# Minibinder variants against ribosomal RNA small subunit methyltransferase G

The target is ribosomal RNA small subunit methyltransferase G from Palleronia.

Target sequence: MTYRNVSRETSDSLEDFAEELLRWTAKINLIGRSTTADIAERHIADSIQVVNAAPVDIAKWVDLGSGGGLPVIVAAILRKHERTQFVAVESDQRKATFLRHMATRQELKLKVLAERIEAAPQQAADVVSARALAPLHTLLGFARHHGKPDSLCLFPKGNSFQDEIDRARMDFRFDVEILPSKISAGSVVLKIKDIQDV

Starting binder sequence: SVSTEEELEAALEEIEWHDEKLEIYEPVLIKAVKKLKEKIAEVQEMIEAGEGDLEELKQLKKNYEYALKVHIEDFQEALEYYQKLVKMAQ

In silico complex, binder last:
């Protein structure tokens, strides 16, 4: 497996993450109990696209409903040598244990908050990410709680992303840029800024 | 009651799982702490010797210090949760 445009050290770290994902998901269903190595590698490649959509030189990145660490572990690996501090919010205690294990194992700048998103202290993050957690209109509320006013939100979505945007417009005004996935046809990354109540 | 007995059995299974994972996690943390302290000392020596870009070295040191801090905190939180489960099962 090859991760283009990354150092050998970074590629080794991503491969280690894929291996640990496969080992742990059999017991606690992080990304599916029957997930193959090829599927794990695809998820990591998708996550690299999310990370590459984020601005550089940011102070804080929060990931909501982090689960098995996609994209937050990938982000922390790719930006290990930057000043960026990462927060993963994951209320499932077993999933939180996995995230803490990975963060410590690879000495990542990643704090894990084993709390519900609504109950966790506001993070004042520059970037807010969430993968397959909730409908967009729910994610926008969480993003306002945890992000700075000028934060960038990165939300991977599938084929129904336009319907989700239309529904979210009933509750919020926001700027959105749609980035098609280079890995998964029909999938996108939604880049969202300037979330305001309607 | 049966509901109470099922709840206790679930809690004991959760305790066993977390106990097992903490046994794995603790050696990983000890290794990371040692390695991060070594890296911090190396960067400090470079700062004192005037080697390299001072602002970059200061930021690198802060990065290692932050990583050290959060990994200890995260382990403490995992222990607190485990201890809470054990106390509830008594």

All structures and binding outcomes here are computed, not measured.

## Q59D

As far as predicted binding goes, Q59D is strongly detrimental. In the parent (the best design so far), Gln59 on the binder's second helix rests against Arg83 in a target loop. The variant has no reliable docked pose. Aspartate might seem a natural partner for arginine, but it is shorter than glutamine, and its charge may sit poorly near the target's Glu82.

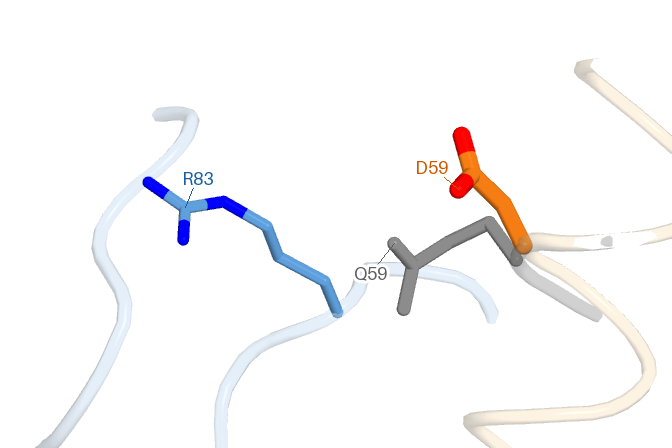
Q59D beside target Arg83, with the variant overlaid on the parent's pose, the old side chain gray, the new one orange and target residues blue. These views use one predicted model apiece and draw its polar contacts as dashes; the discussion ignores those that don't recur across predictions.

## K35R

Predicted affinity following K35R turns out much lower. Lys35, on the binder's first helix, lies against Glu107 in a target loop and forms a salt bridge with it. Arginine keeps the charge, yet the variant cannot be placed on the target with confidence. Its broader tip may not fit, though the contacts do not establish a cause.

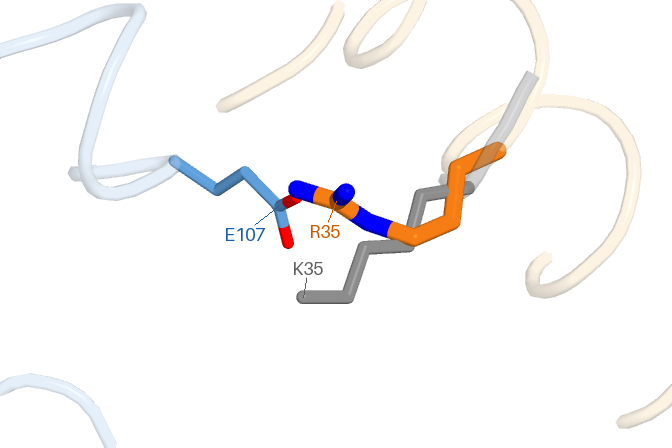
K35R beside target Glu107, with the variant overlaid on the parent's pose.

## H71N

H71N, when placed in the parent, shifts predicted binding favorably. His71 on the binder's second helix meets the end of a target helix, touching Ala103, Thr104 and Glu107 and hydrogen bonding to Thr104 and the backbones of Ala103 and Leu108. Asn71 keeps the Thr104 and Leu108 bonds and trades the Ala103 backbone for that of Thr104.

Binder Tyr25 also gains a bond to the target's Arg100 backbone and contact with His101, while binder Asn63 bonds to target Lys109. The smaller amide may let the binder settle closer. This variant becomes the parent.

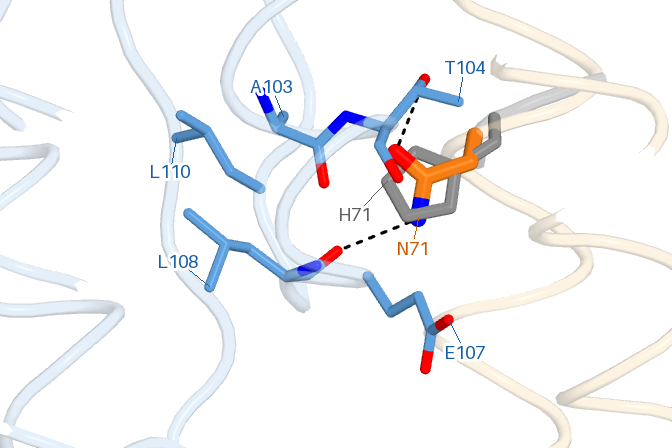
H71N with target Ala103, Thr104, Glu107, Leu108 and Leu110.

## E73Q

Against the parent, E73Q is predicted to make a far poorer binder. Glu73 on the binder's second helix forms a salt bridge with Lys111 on a target strand, whereas Gln73 makes no lasting contact. Binder Lys39 also loses its salt bridge to target Glu107, and binder Val70 loses contact with target Leu110. Since the replacement nearly preserves shape, the charge is probably what matters.

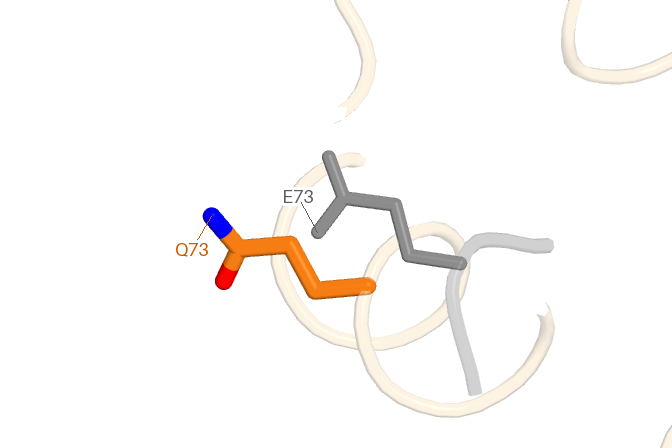
E73Q with the parent overlaid on the variant's pose and no target residue near enough to show.

## Y66F

When Y66F is applied, binding is expected to strengthen. Tyr66 on the binder's second helix lies against the target's Gln85 and Lys109, and Phe66 does the same. The hydrogen bond from binder Asn63 to target Lys109 disappears. The contacts do not explain the gain, although shedding a hydroxyl with no target partner could make the ring easier to bury. Y66F joins H71N in the parent.

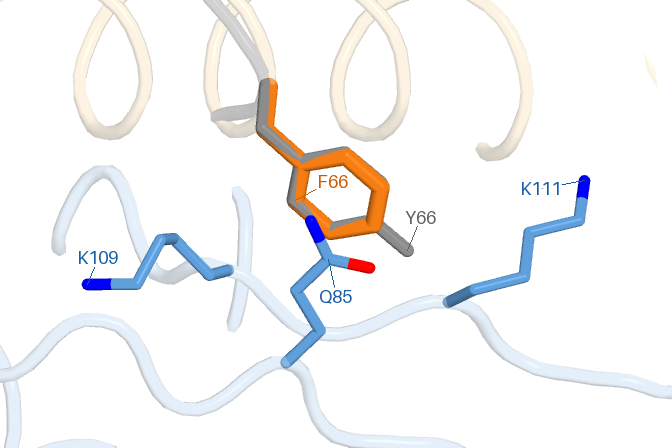
Y66F with target Gln85, Lys109 and Lys111.

## V70I

V70I versus the parent is roughly a tie in predicted binding. Val70 on the binder's second helix covers the target's Lys109, Leu110 and Lys111. Ile70 retains only the latter two, and binder Asp74 no longer rests against target Val112. Either branched hydrophobic residue seems adequate, and the parent keeps valine.

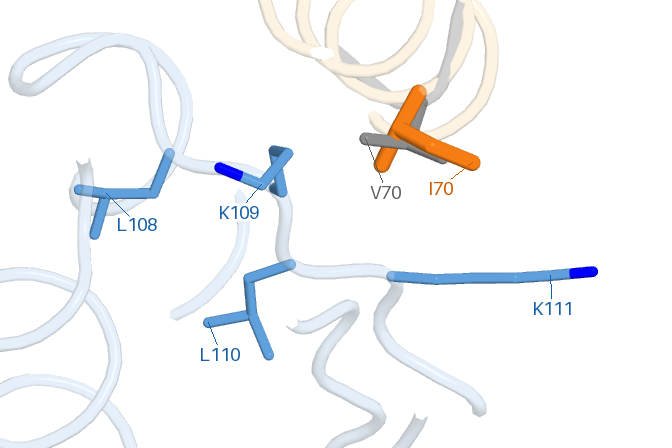
V70I with target Leu108, Lys109, Leu110 and Lys111.

## Y81D

For modelled binding to the target, Y81D is highly detrimental. Tyr81, late in the binder's second helix, leans on Gln93 in a target helix. Asp81 still touches Gln93 and adds a salt bridge to target Arg100, while the bond between binder Asn63 and target Lys109 returns. These gains leave the drop unexplained. The ring may provide surface coverage, or support for the binder's fold, that aspartate cannot.

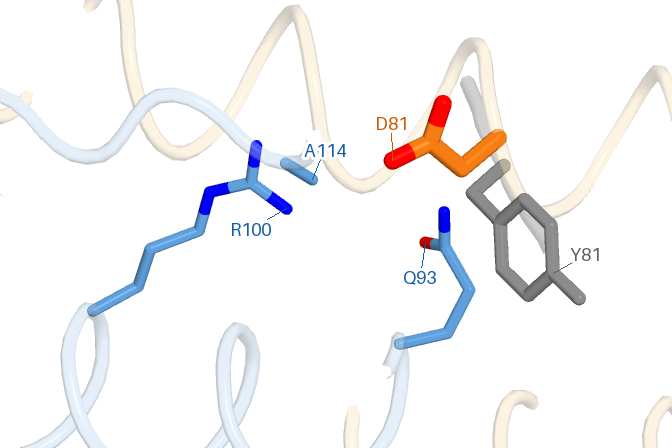
Y81D with target Gln93, Arg100 and Ala114.

## L29V

Computed affinity following L29V is essentially unchanged. Both Leu29 and Val29, on the binder's first helix, contact the target's Thr104, although binder Tyr25 loses its hydrogen bond to that threonine in the variant. A smaller hydrophobic side chain appears sufficient, but it offers no advantage and Leu29 stays.

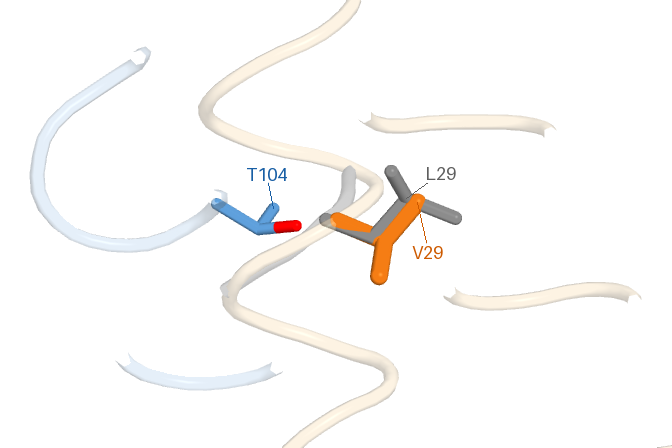
L29V beside target Thr104.

## W17D

Placed in the parent, W17D shifts predicted binding unfavorably. Trp17 on the binder's first helix spreads across the target's Trp24, Ile28, Arg94 and Thr97, while Asp17 only grazes Arg94. Binder Glu14 also loses its salt bridge to target Arg94, and binder His18 comes away from target Gln93 and Arg94. The large ring likely anchors this end of the helix on a partly hydrophobic patch that a small acid cannot cover.

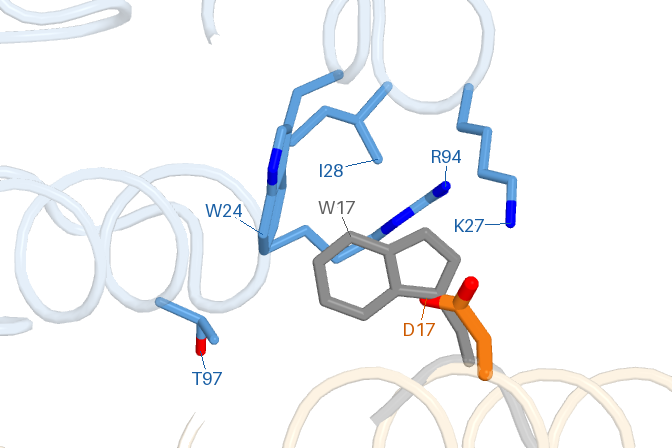
W17D with target Trp24, Lys27, Ile28, Arg94 and Thr97.

## N63L

Compared with the parent, N63L is predicted to give a much weaker binder. Asn63 on the binder's second helix hydrogen bonds to the backbone of target Glu82 and sits against target Lys109. No dependable binding pose emerges with leucine. Its side chain cannot form that bond and would probably leave a polar backbone group covered but unpaired.

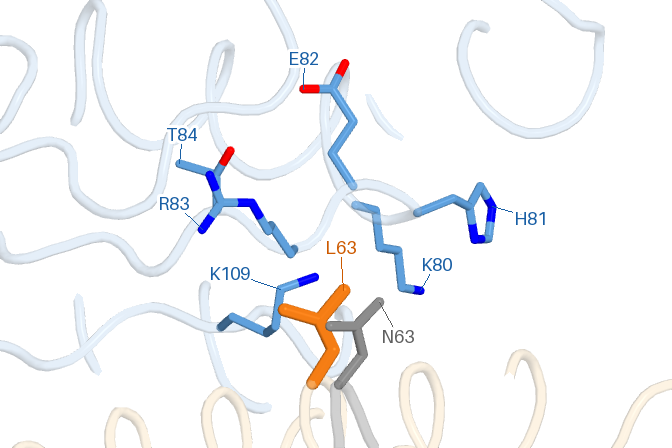
N63L near target Lys80 through Thr84 and Lys109, with the variant overlaid on the parent's pose.

## K21F

With K21F applied, binding should persist at about the same predicted strength. Lys21 on the binder's first helix touches the target's Trp24, and Phe21 extends this to Thr97, Phe98 and His101. Binder Ile24 and Ala32 also gain contacts, and binder Asp74 forms a salt bridge with target Arg100. However, binder Trp17 loses target Trp24, and binder Tyr25 loses its bond to target Thr104. The gains and losses may cancel, and the parent retains Lys21.

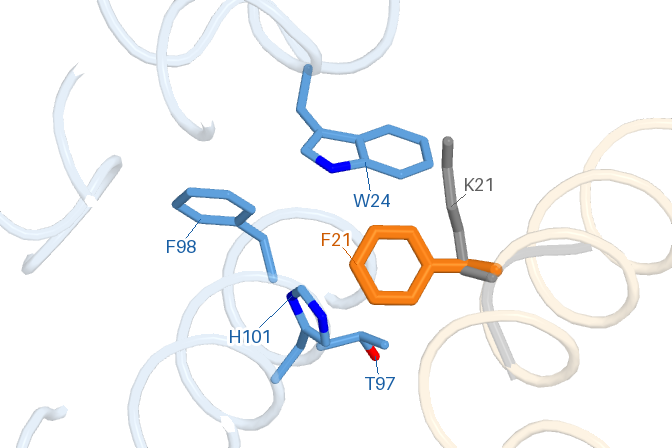
K21F with target Trp24, Thr97, Phe98 and His101.

## E77L

E77L versus the parent is about even in computed binding. Glu77 on the binder's second helix forms salt bridges with the target's Arg100 and Lys111 in the starting design, but only brushes them in the current parent. Leu77 rests against Arg100, while binder Asp74 loses some contact with target Val112. The charge at position 77 appears dispensable by this stage, but the replacement is not adopted.

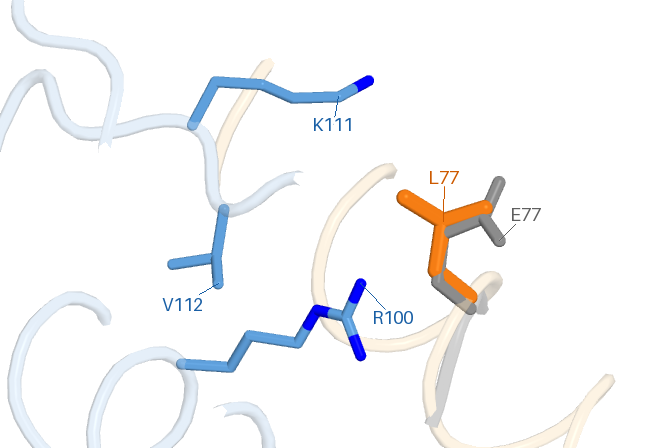
E77L with target Arg100, Lys111 and Val112.

## D74N

As far as predicted binding goes, D74N is neutral. Asp74 on the binder's second helix contacts the target's Arg100 and Val112, forms a salt bridge with Lys111 and hydrogen bonds to the Val112 backbone. Its own backbone bonds to Arg100. Asn74 gives up the salt bridge but keeps those hydrogen bonds and adds one to the backbone of target Leu110. Binder Asn71 also gains bonds to target Thr104. The added hydrogen bonding may make up for the lost charge. The parent keeps Asp74.

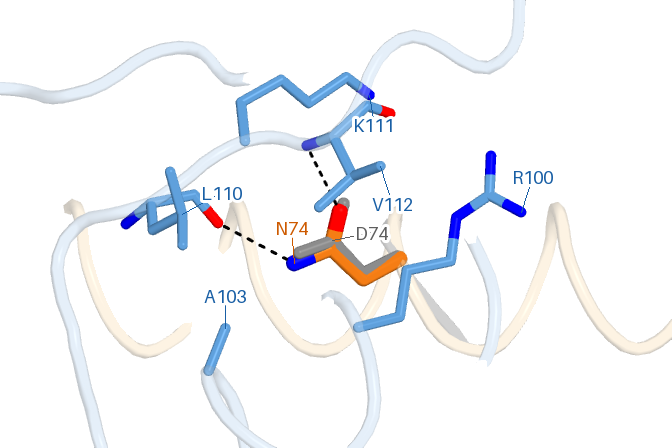
D74N with target Arg100, Ala103, Leu110, Lys111 and Val112.

## D74L

Modelled affinity following D74L turns out far lower. Leucine removes both the charge and the side-chain hydrogen bonding of binder Asp74, and the variant has no trustworthy pose. Since asparagine is tolerated, the likelier cause is the loss of a polar partner for the target's strand backbone at Val112, perhaps compounded by leucine's bulk.

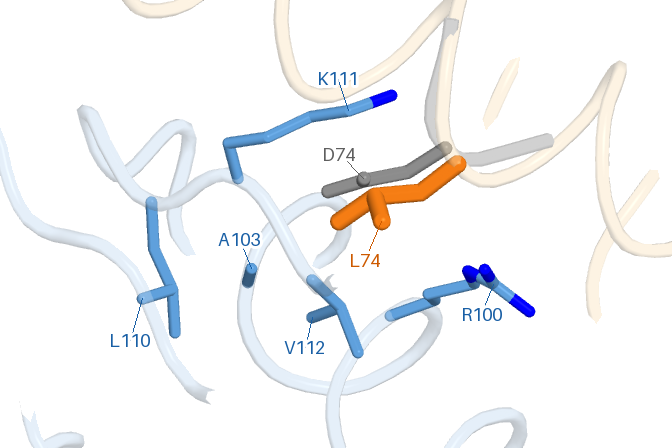
D74L near target Arg100, Ala103 and Leu110 through Val112, with the variant overlaid on the parent's pose.

## Y25W

Y25W, when introduced into the parent, leaves predicted binding about where it was. Tyr25 on the binder's first helix lies along the target's Arg100, His101 and Thr104, hydrogen bonding to Thr104 and the Arg100 backbone. Trp25 keeps the Thr104 bond and still covers Arg100 and Thr104, but loses His101 and the backbone bond. Nearby contacts shift in both directions. Either polar aromatic seems to serve, and Tyr25 stays.

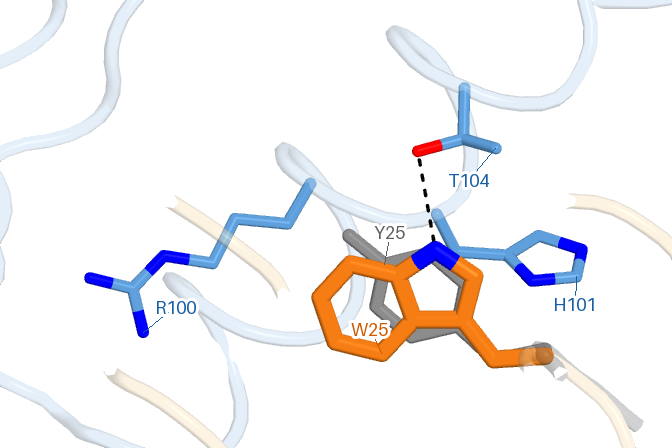
Y25W with target Arg100, His101 and Thr104.

## Resulting design

The best design overall is H71N+Y66F. It is predicted to bind far better than the starting design, with a confidently modelled interface.

Final binder sequence: SVSTEEELEAALEEIEWHDEKLEIYEPVLIKAVKKLKEKIAEVQEMIEAGEGDLEELKQLKKNYEFALKVNIEDFQEALEYYQKLVKMAQ

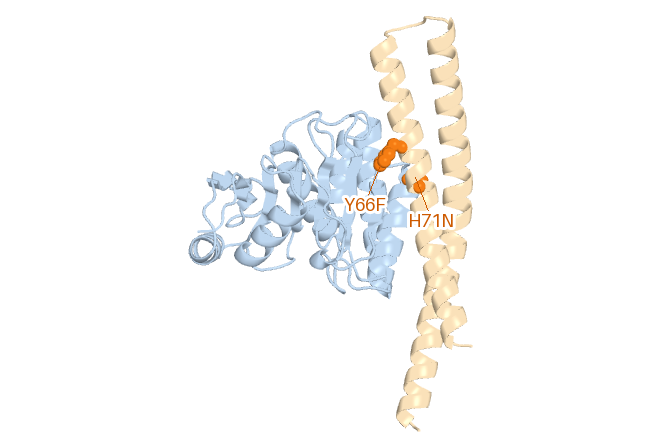
The complete final complex, with the target pale blue, the binder pale orange and the Y66F and H71N side chains as orange spheres.

## What the target wants from a binder

The predictions favor compact polar side chains where the binder meets the target's backbone: Asn63 at Glu82, Asn71 at Leu108, and aspartate or asparagine at position 74 against Val112. Leucine fares very poorly at both 63 and 74.

They also favor aromatic coverage, with binder Trp17 over the target's Trp24 patch, Phe66 against target Gln85 and Lys109, and Tyr81 against target Gln93. Aspartate is best avoided at 17 and 81, even where it gains a salt bridge.

Three more binder positions resist seemingly reasonable replacements. The models prefer Glu73 to glutamine opposite target Lys111, Lys35 to arginine opposite Glu107, and Gln59 to aspartate opposite Arg83. Binder positions 21, 25, 29, 70 and 77 accept the replacements tried, with no clear predicted gain.